# Substitutions in an antibody Fv against a staphylococcal N-acetyltransferase domain-containing protein

The target is an N-acetyltransferase domain-containing protein from Staphylococcus.

Target sequence: MFEIVKNKDMLSECFYIRREVFVKEQGVPLENELDSFEEESIHIIGYDKNHVPFACARFRPYNNAAKVERVAILKPYRKDGYGKTMMHAIERFAKDKGYNQLVLNAQVQAQGFYEKLGYIQTGPVFIEENIDHIKMYKNI

Starting Fv, numbered sequentially along each chain: VH: QVQLQQSGGGLVQPGGSMKIFCAASGFDFLLLQVDWVRQSPEKGLEWVAEITAAVAGGETYYAESVKGRFTITRDDSKSRMSLQMNSLRAEDTGIYYCSGQTLRGVYWGQGTTVTVSS VL: DIQLTQTPLSLPVSLGDQASISCRSSQSILELYLLFGIHWYLQKPGQSPKLLIYKVSERASGVPDRFSGSGSGTDFTLKISSVEAEDLGVYFCSQNVRHLTFGGGTKLEIK

Computed backbone of the complex, before any changes:
Amino acid sequence: MFEIVKNKDMLSECFYIRREVFVKEQGVPLENELDSFEEESIHIIGYDKNHVPFACARFRPYNNAAKVERVAILKPYRKDGYGKTMMHAIERFAKDKGYNQLVLNAQVQAQGFYEKLGYIQTGPVFIEENIDHIKMYKNI
Amino acid sequence: QVQLQQSGGGLVQPGGSMKIFCAASGFDFLLLQVDWVRQSPEKGLEWVAEITAAVAGGETYYAESVKGRFTITRDDSKSRMSLQMNSLRAEDTGIYYCSGQTLRGVYWGQGTTVTVSS
Amino acid sequence: DIQLTQTPLSLPVSLGDQASISCRSSQSILELYLLFGIHWYLQKPGQSPKLLIYKVSERASGVPDRFSGSGSGTDFTLKISSVEAEDLGVYFCSQNVRHLTFGGGTKLEIK
């Protein structure tokens, strides 16, 4: 089940997941993982059937779109279609907030996943945190 | 309440091996990240190794000073983790603590002394 | 690894004094990290470290309100508003945003 974060405990669960995925697994430097956009972002958390937090993301205003960032799923949960379910939940939440477009910077190895969900490449590959990325968008 | 009970330790000669244990109760061990932290007069508190919660993949990480010599494992059926220490050196001497981490706090075992001396 | 530097190494006080202990990290820890970040411990002789403050400013259960934590960026502080005898010991800061690292400790002792 995917929910909008409503309190400090839920937000701390998002940061736990991001720490495990981005800092520990991917090696993102600490100063680059958290930023000033945390407060203006709507955070999303996913719980499994036992209420274990396993996935998170955030979105924030970006021009006339919502920018989706910090999409993370704990390693044991990276099968079974949870990524698709989460992106659909984010699209629904952003639409309910009045957004008609999502934008994101996908890691290049995830480009195919987002394309199957209807996201379209816009622009060239670029490097962020020593990882190749590509900008993508979807009208919702 | 999370409680961490340690066992093992003692005197060992340089180049020797030892295994120490940490048993957890009062919390779902599958959700618990557990670390080994050692303390010596020279270096104070020093992180040694980590094993992530089972729900996070049970991944292991080691301080550079022990990598290749120490192995952390978890036995989820016994709610227990262990640290296998091989090729021990005098500088590995210290009090070894296991530490369990939750979102509401950190819990520590009582400590066990490992002495590496001729 | 994130290095933590504590000052002072020794802090002699009289009972009732205010005490202040500094922890500086080698990397910035954003203030929004209040849920993960700098923790403070007190260790008495023969005992394991006891958590006082977690996530920069949150008091652990049972910790008196004379203890407070603050800070942002690379600079973090533990304050004791009125030192009591039970507060004597060695204080450590630590971070848990990456693999645990610890400051070198500050001994709070009677002058």
């Amino acid at each position: 089940m995917f929910e909008i974060v409503k309190n400090k405990d839920m937000l701390s669960e998002c940061f736990y997941i991001r720490r495990e995925v981005f800092v520990k697994e991917q090696g993102v430097p600490l100063e680059n993982e958290l930023d000033s956009f945390e407060e203006e972002s709507i955070h999303i958390i996913g719980y499994d059937k036992n209420h274990v937090p396993f996935a998170c993301a955030r979105f924030r205003p970006y021009n006339n779109a919502a920018k989706v960032e910090r999409v993370a799923i704990l390693k044991p949960y990276r099968k079974d279609g949870y990524g698709k379910t989460m992106m659909h939940a984010i699209e629904r939440f952003a639409k309910d907030k009045g957004y008609n477009q999502l934008v994101l910077n996908a890691q290049v190895q995830a480009q195919g996943f987002y394309e199957k969900l209807g996201y379209i490449q816009t622009g060239p590959v670029f490097i962020e945190e020593n990882i190749d990325h590509i900008k993508m968008y979807k009208n919702i | 309440q999370v409680q961490l009970q340690q066992s093992g330790g003692g005197l060992v000669q340089p180049g020797g091996s030892m295994k120490i244990f940490c048993a957890a109760s009062g919390f779902d061990f599958l959700l618990l990240q557990v670390d080994w932290v050692r303390q010596s007069p020279e270096k104070g508190l020093e992180w040694v190794a980590e094993i992530t919660a089972a729900v996070a993949g049970g991944e292991t990480y080691y301080a550079e000073s022990v990598k290749g010599r120490f192995t952390i494992t978890r036995d989820d059926s016994k709610s227990r983790m262990s640290l296998q220490m091989n090729s021990l050196r005098a500088e590995d001497t210290g009090i070894y603590y296991c530490s369990g981490q939750t979102l509401r706090g950190v819990y520590w075992g009582q400590g066990t002394t490992v002495t590496v001396s001729s | 690894d994130i290095q933590l530097t504590q000052t002072p190494l020794s802090l002699p006080v009289s009972l009732g004094d205010q005490a202040s202990i500094s922890c500086r990290s080698s990397q910035s820890i954003l203030e929004l990290y209040l849920l993960f970040g700098i923790h403070w411990y007190l260790q008495k002789p023969g005992q394991s470290p006891k958590l006082l403050i977690y996530k920069v400013s949150e008091r652990a259960s049972g910790v008196p309100d004379r203890f407070s934590g603050s800070g942002s960026g690379t600079d973090f502080t533990l304050k004791i508003s009125s030192v009591e005898a039970e507060d004597l010991g060695v204080y450590f800061c630590s971070q848990n945003v990456r693999h645990l690292t610890f400051g070198g400790g500050t001994k709070l002792e009677i002058k």

All structures and binding outcomes here are predicted by a computer model, and none is measured.

## Design 1: H:L31I and H:A53L

With H:L31I in CDR-H1 and H:A53L in CDR-H2, the Fv is predicted to bind more weakly than the starting design (H: and L: mark the heavy and light chains; target residues have no prefix). Originally, H:L31 rests against V52 and H:A53 grazes Y16. The variant has no reliable pose, so its contacts cannot explain the loss.

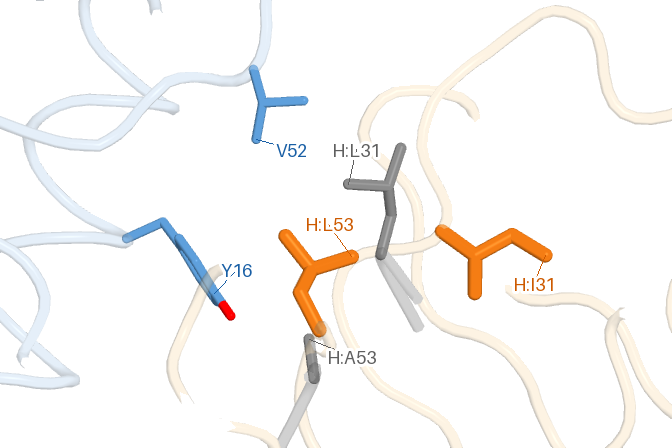
H:L31I and H:A53L near Y16 and V52, with old side chains in gray, new ones in orange and target residues in blue. These views use one predicted model apiece and draw its polar contacts as dashes; some don't hold up in repeat predictions, and the text doesn't count them.

## Design 2: H:A53P

H:A53P alone also underperforms the starting design in silico. The model cannot place this variant with confidence. Alanine makes only a glancing contact with Y16, so the cost may lie in proline's restriction of the CDR-H2 backbone.

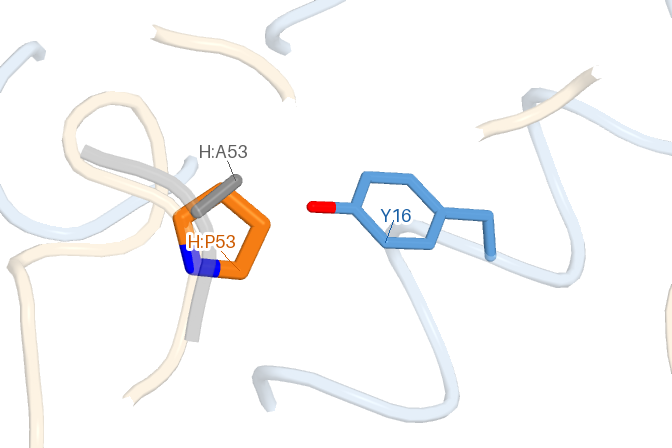
H:A53P beside target Y16.

## Design 3: L:Y33M

L:Y33M, in CDR-L1, comes out far ahead in the prediction and becomes the running best. Both side chains lie against target L30 and L34, so the gain involves no new partner at this position. Flexible, nonpolar methionine plausibly fits these leucines better than a rigid ring bearing a hydroxyl.

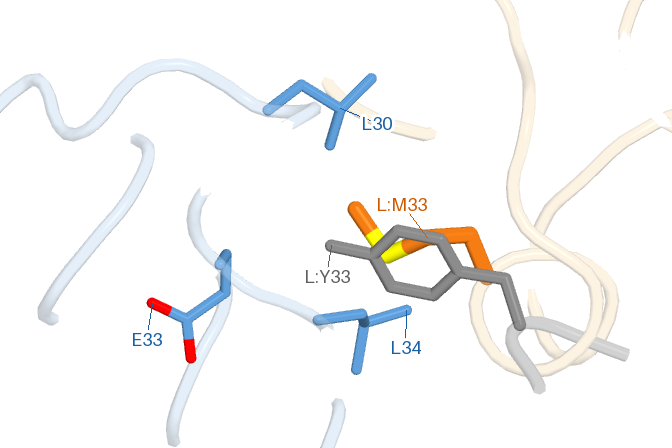
L:Y33M with target L30, E33 and L34.

## Design 4: H:A56V and L:N96E

Combining H:A56V in CDR-H2 with L:N96E in CDR-L3 gives a design that is inferior by the score, and neither is kept. Valine retains alanine's contact with E20 and also reaches Y16 and L74. L:E96 preserves the backbone hydrogen bond to R19. Crowding by valine or the added negative charge could be responsible, but the two are not separated.

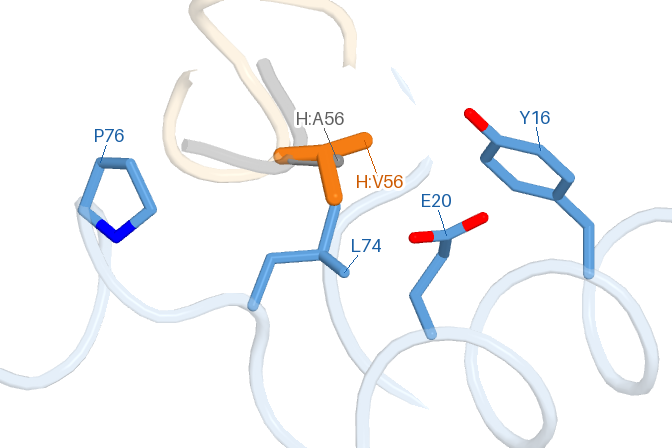
H:A56V among target Y16, E20, L74 and P76.

## Design 5: H:T52S and H:V55T

The CDR-H2 pair H:T52S and H:V55T outperforms the running best in silico, and both are carried forward. H:T52 brushes E20 and K24, whereas the smaller serine brushes only E20. H:T55 sits against target V52 as valine does, with a similar shape and an added hydroxyl. A more polar loop may suit this partly charged surface, although neither substitution can be credited alone.

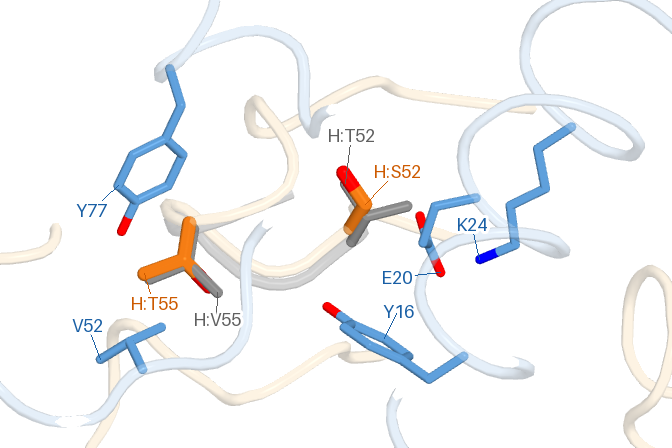
H:T52S and H:V55T with target Y16, E20, K24, V52 and Y77.

## Design 6: H:S52D and H:T55G

Changing the same positions by H:S52D and H:T55G makes the Fv far less likely to bind, by the model. No dependable pose emerges. Aspartate would bring a negative charge close to E20, while glycine would remove the side chain that meets V52 and loosen the loop. Either could contribute.

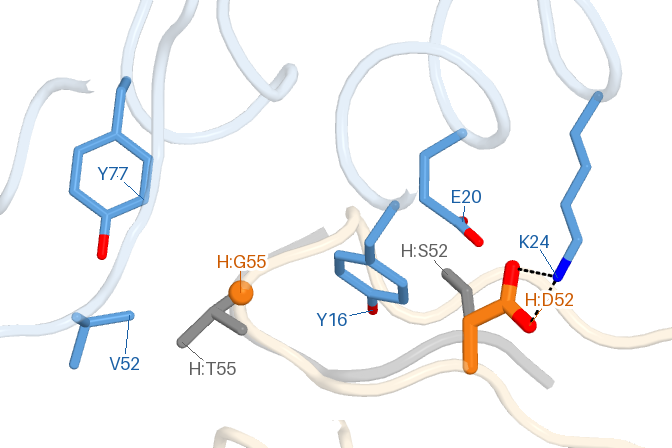
H:S52D and H:T55G with target Y16, E20, K24, V52 and Y77.

## Design 7: H:V34M and L:L30S

H:V34M in CDR-H1 and L:L30S in CDR-L1 together are superior by the score, giving a new running best. Neither valine nor methionine at H:34 holds a consistent target contact. At L:30, leucine's packing against target L34 shrinks to a light touch from serine. The contacts at these positions do not explain the gain.

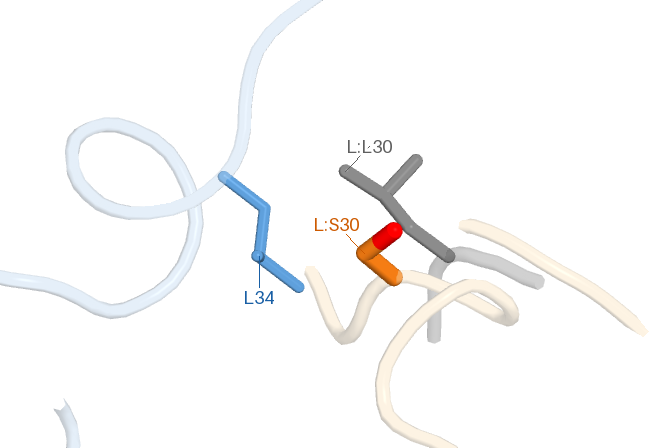
L:L30S beside target L34.

## Design 8: H:R104Y and L:M33Y

Pairing H:R104Y in CDR-H3 with the reversion L:M33Y comes out behind design 7 in the prediction. Neither residue at H:104 engages the target steadily. L:Y33 touches L30 and L34, while methionine in the running best now packs only against L34. Elsewhere, a hydrogen bond that the running best makes from H:Q33 to R19 disappears, which may outweigh the wider contact.

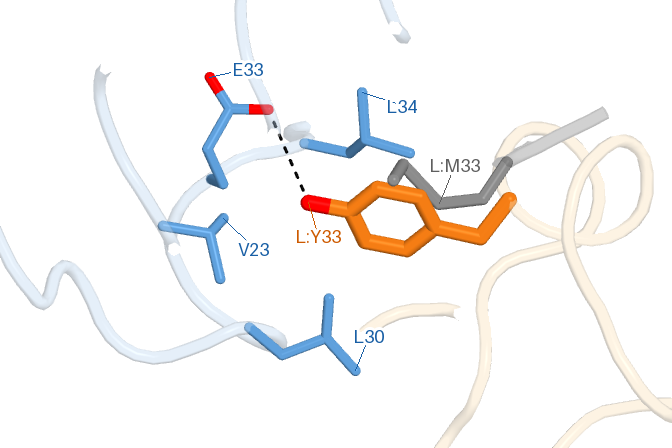
L:M33Y with target V23, L30, E33 and L34.

## Design 9: H:L31E and H:R104Y

With H:L31E and H:R104Y, the prediction is about level with the running best, which stays in place. Glutamate maintains leucine's contact with V52, presumably through its methylene groups. H:Y104 grazes D9 and E13, where arginine has no stable partner. Leucine thus appears dispensable at H:31, at least in this pairing.

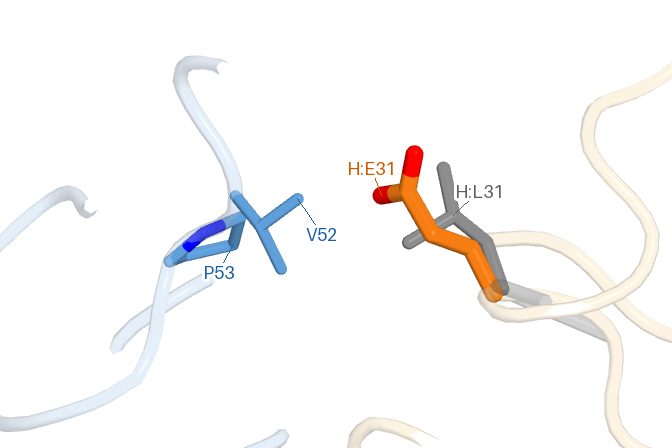
H:L31E beside target V52 and P53.

## Design 10: L:R98E

The CDR-L3 charge reversal L:R98E yields an Fv predicted to bind more weakly. Arginine lies against V23, whereas glutamate lies against target L30. Losing the V23 contact may matter, as may adding a negative charge opposite a glutamate-rich surface.

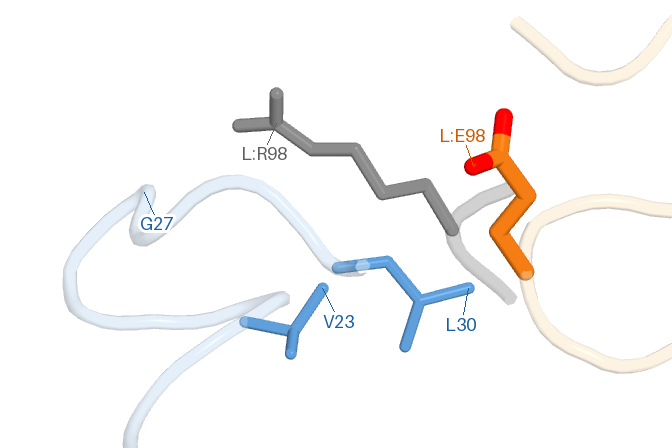
L:R98E with target V23, G27 and L30.

## Design 11: H:L103T and H:R104Y

The neighboring CDR-H3 substitutions H:L103T and H:R104Y underperform in silico. Threonine still meets Y16, and tyrosine gains a contact with D9. Threonine offers the Y16 ring less nonpolar surface than leucine does, but the loss could equally stem from H:104.

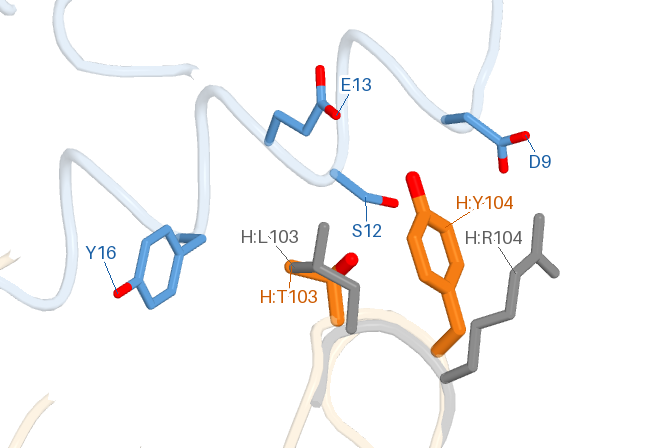
H:L103T and H:R104Y with target D9, S12, E13 and Y16.

## Design 12: L:M33Y and L:I38L

A design carrying L:M33Y and L:I38L, both in CDR-L1, is less likely to bind, by the model. L:38 has no lasting target contact in either form. As in design 8, L:Y33 spans L30 and L34, and the hydrogen bond from H:Q33 to R19 is lost. The result agrees with the preference for methionine in design 3, though L:I38L may contribute.

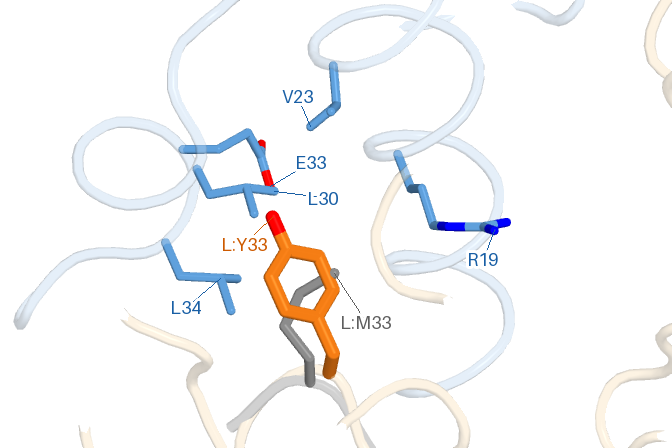
L:M33Y with target R19, V23, L30, E33 and L34.

## Design 13: H:A56V and H:G57L

H:A56V and H:G57L leave the Fv far behind in the prediction. In the running best, H:A56 nestles against E20 and L74, and H:G57 just reaches P76. The variant cannot be placed reliably, which suggests that this stretch of CDR-H2 has little room for two larger side chains.

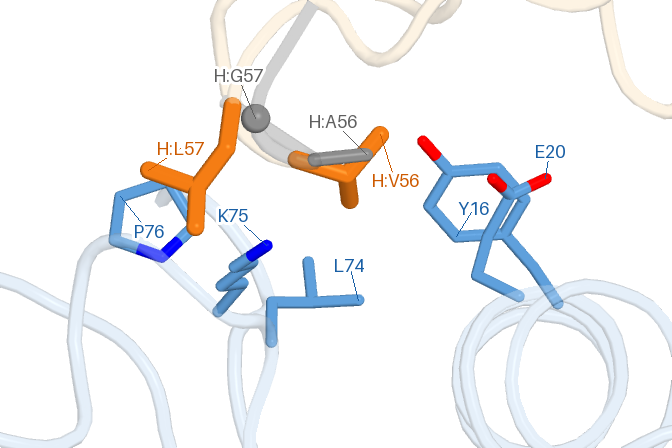
H:A56V and H:G57L laid onto the earlier design's pose, with target Y16, E20, L74, K75 and P76.

## Design 14: H:T55D and H:A56S

The combination of H:T55D and H:A56S is far inferior by the score. Aspartate trades threonine's packing against V52 for glancing contacts with Y16, V52, L74, P76 and Y77. Serine keeps the E20 contact and hydrogen-bonds to Y16, but no longer packs against L74. A charge in these largely nonpolar surroundings, together with the lost packing, probably costs more than the hydrogen bond returns.

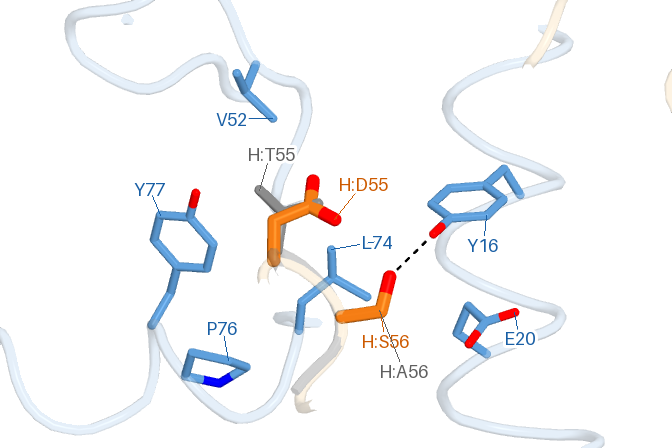
H:T55D and H:A56S among target Y16, E20, V52, L74, P76 and Y77.

## Design 15: H:G57F and L:L34Q

With H:G57F in CDR-H2 and L:L34Q in CDR-L1, the Fv is predicted to bind far more weakly. No trustworthy pose is found. In the running best, H:G57 skims P76 and L:L34 has no steady target partner. The parallel with design 13 points toward bulk at H:57, although neither design isolates it.

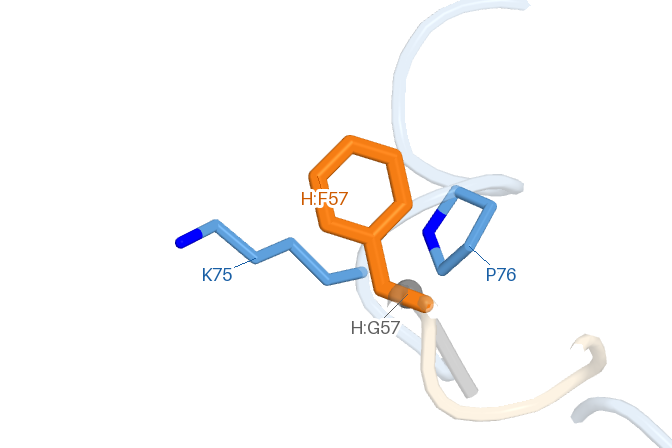
H:G57F beside target K75 and P76.

## Design 16: H:R104Y

On its own, H:R104Y underperforms the running best in silico. Tyrosine lightly touches E13 and L:F36 gains a contact with F15, but H:Q33 loses its hydrogen bond to R19. Arginine may help indirectly, through loop shape or long-range attraction to the acidic target. This substitution could account for part of the losses in designs 8 and 11, and H:L31E may offset it in design 9.

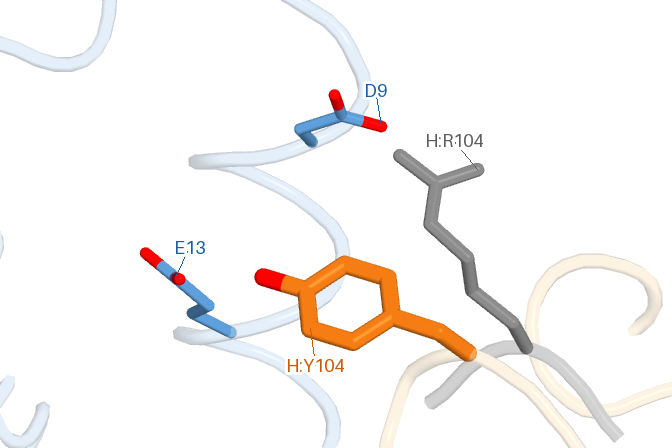
H:R104Y near target D9 and E13.

## Design 17: H:Q101Y and L:F36D

H:Q101Y in CDR-H3 with L:F36D in CDR-L1 is far less likely to bind, by the model. H:Y101 hydrogen-bonds to R19, which glutamine only grazes, and L:D36 forms a salt bridge with the same arginine. However, phenylalanine's packing against Y16 and R19 is gone, as is the bond from H:Q33 to R19. The new polar contacts seem a poor exchange for those lost.

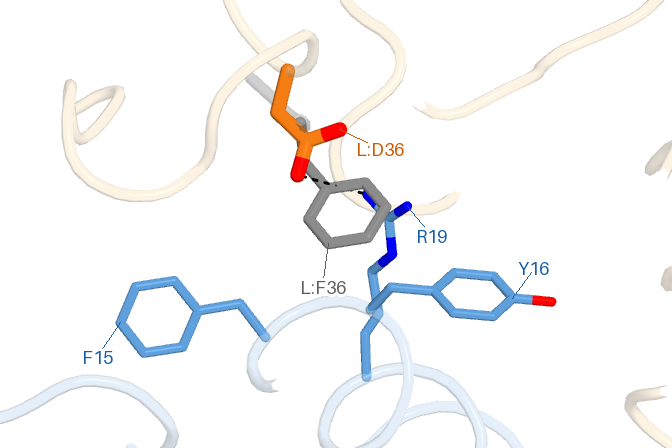
L:F36D with target F15, Y16 and R19.

## The final design and what the predictions favor

Design 7 is the best overall. It carries H:V34M, H:T52S, H:V55T, L:L30S and L:Y33M, has a confidently modelled interface, and is predicted to bind far more tightly than the starting Fv.

Final sequence: VH: QVQLQQSGGGLVQPGGSMKIFCAASGFDFLLLQMDWVRQSPEKGLEWVAEISAATAGGETYYAESVKGRFTITRDDSKSRMSLQMNSLRAEDTGIYYCSGQTLRGVYWGQGTTVTVSS VL: DIQLTQTPLSLPVSLGDQASISCRSSQSISELMLLFGIHWYLQKPGQSPKLLIYKVSERASGVPDRFSGSGSGTDFTLKISSVEAEDLGVYFCSQNVRHLTFGGGTKLEIK

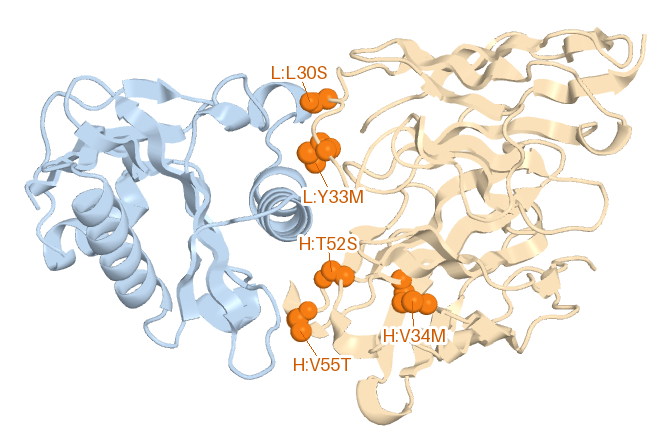
The final complex, with the target in pale blue, the binder in pale orange and side chains that differ from the start as orange spheres.

The modelled interface centers on the target helix bearing Y16, R19, E20, V23 and K24. Nonpolar H:L103 and L:F36 cover Y16, and L:F36 also lies against R19, which hydrogen-bonds to H:Q33 and through a backbone bond to L:N96. K24 takes a hydrogen bond from H:Q33, a salt bridge from H:E50 and packing from H:Y61. Around this core, H:E59 pairs with K75, while L:R98, L:V97 and L:L32 meet target V23, L30 and E38, respectively. Several of these positions are never varied, so their support is structural only.

The clearest preference is for flexible, nonpolar methionine over tyrosine at L:33, facing target L34. The predictions also favor arginine over glutamate at L:98 and over tyrosine at H:104. Mostly on the evidence of paired substitutions, they favor an aromatic ring at L:36 and small, uncharged CDR-H2 residues: H:S52, H:A53, H:T55, H:A56 and H:G57. They disfavor bulk, proline or aspartate at the tested positions of that loop, and the exchange of nonpolar packing for a new hydrogen bond or salt bridge.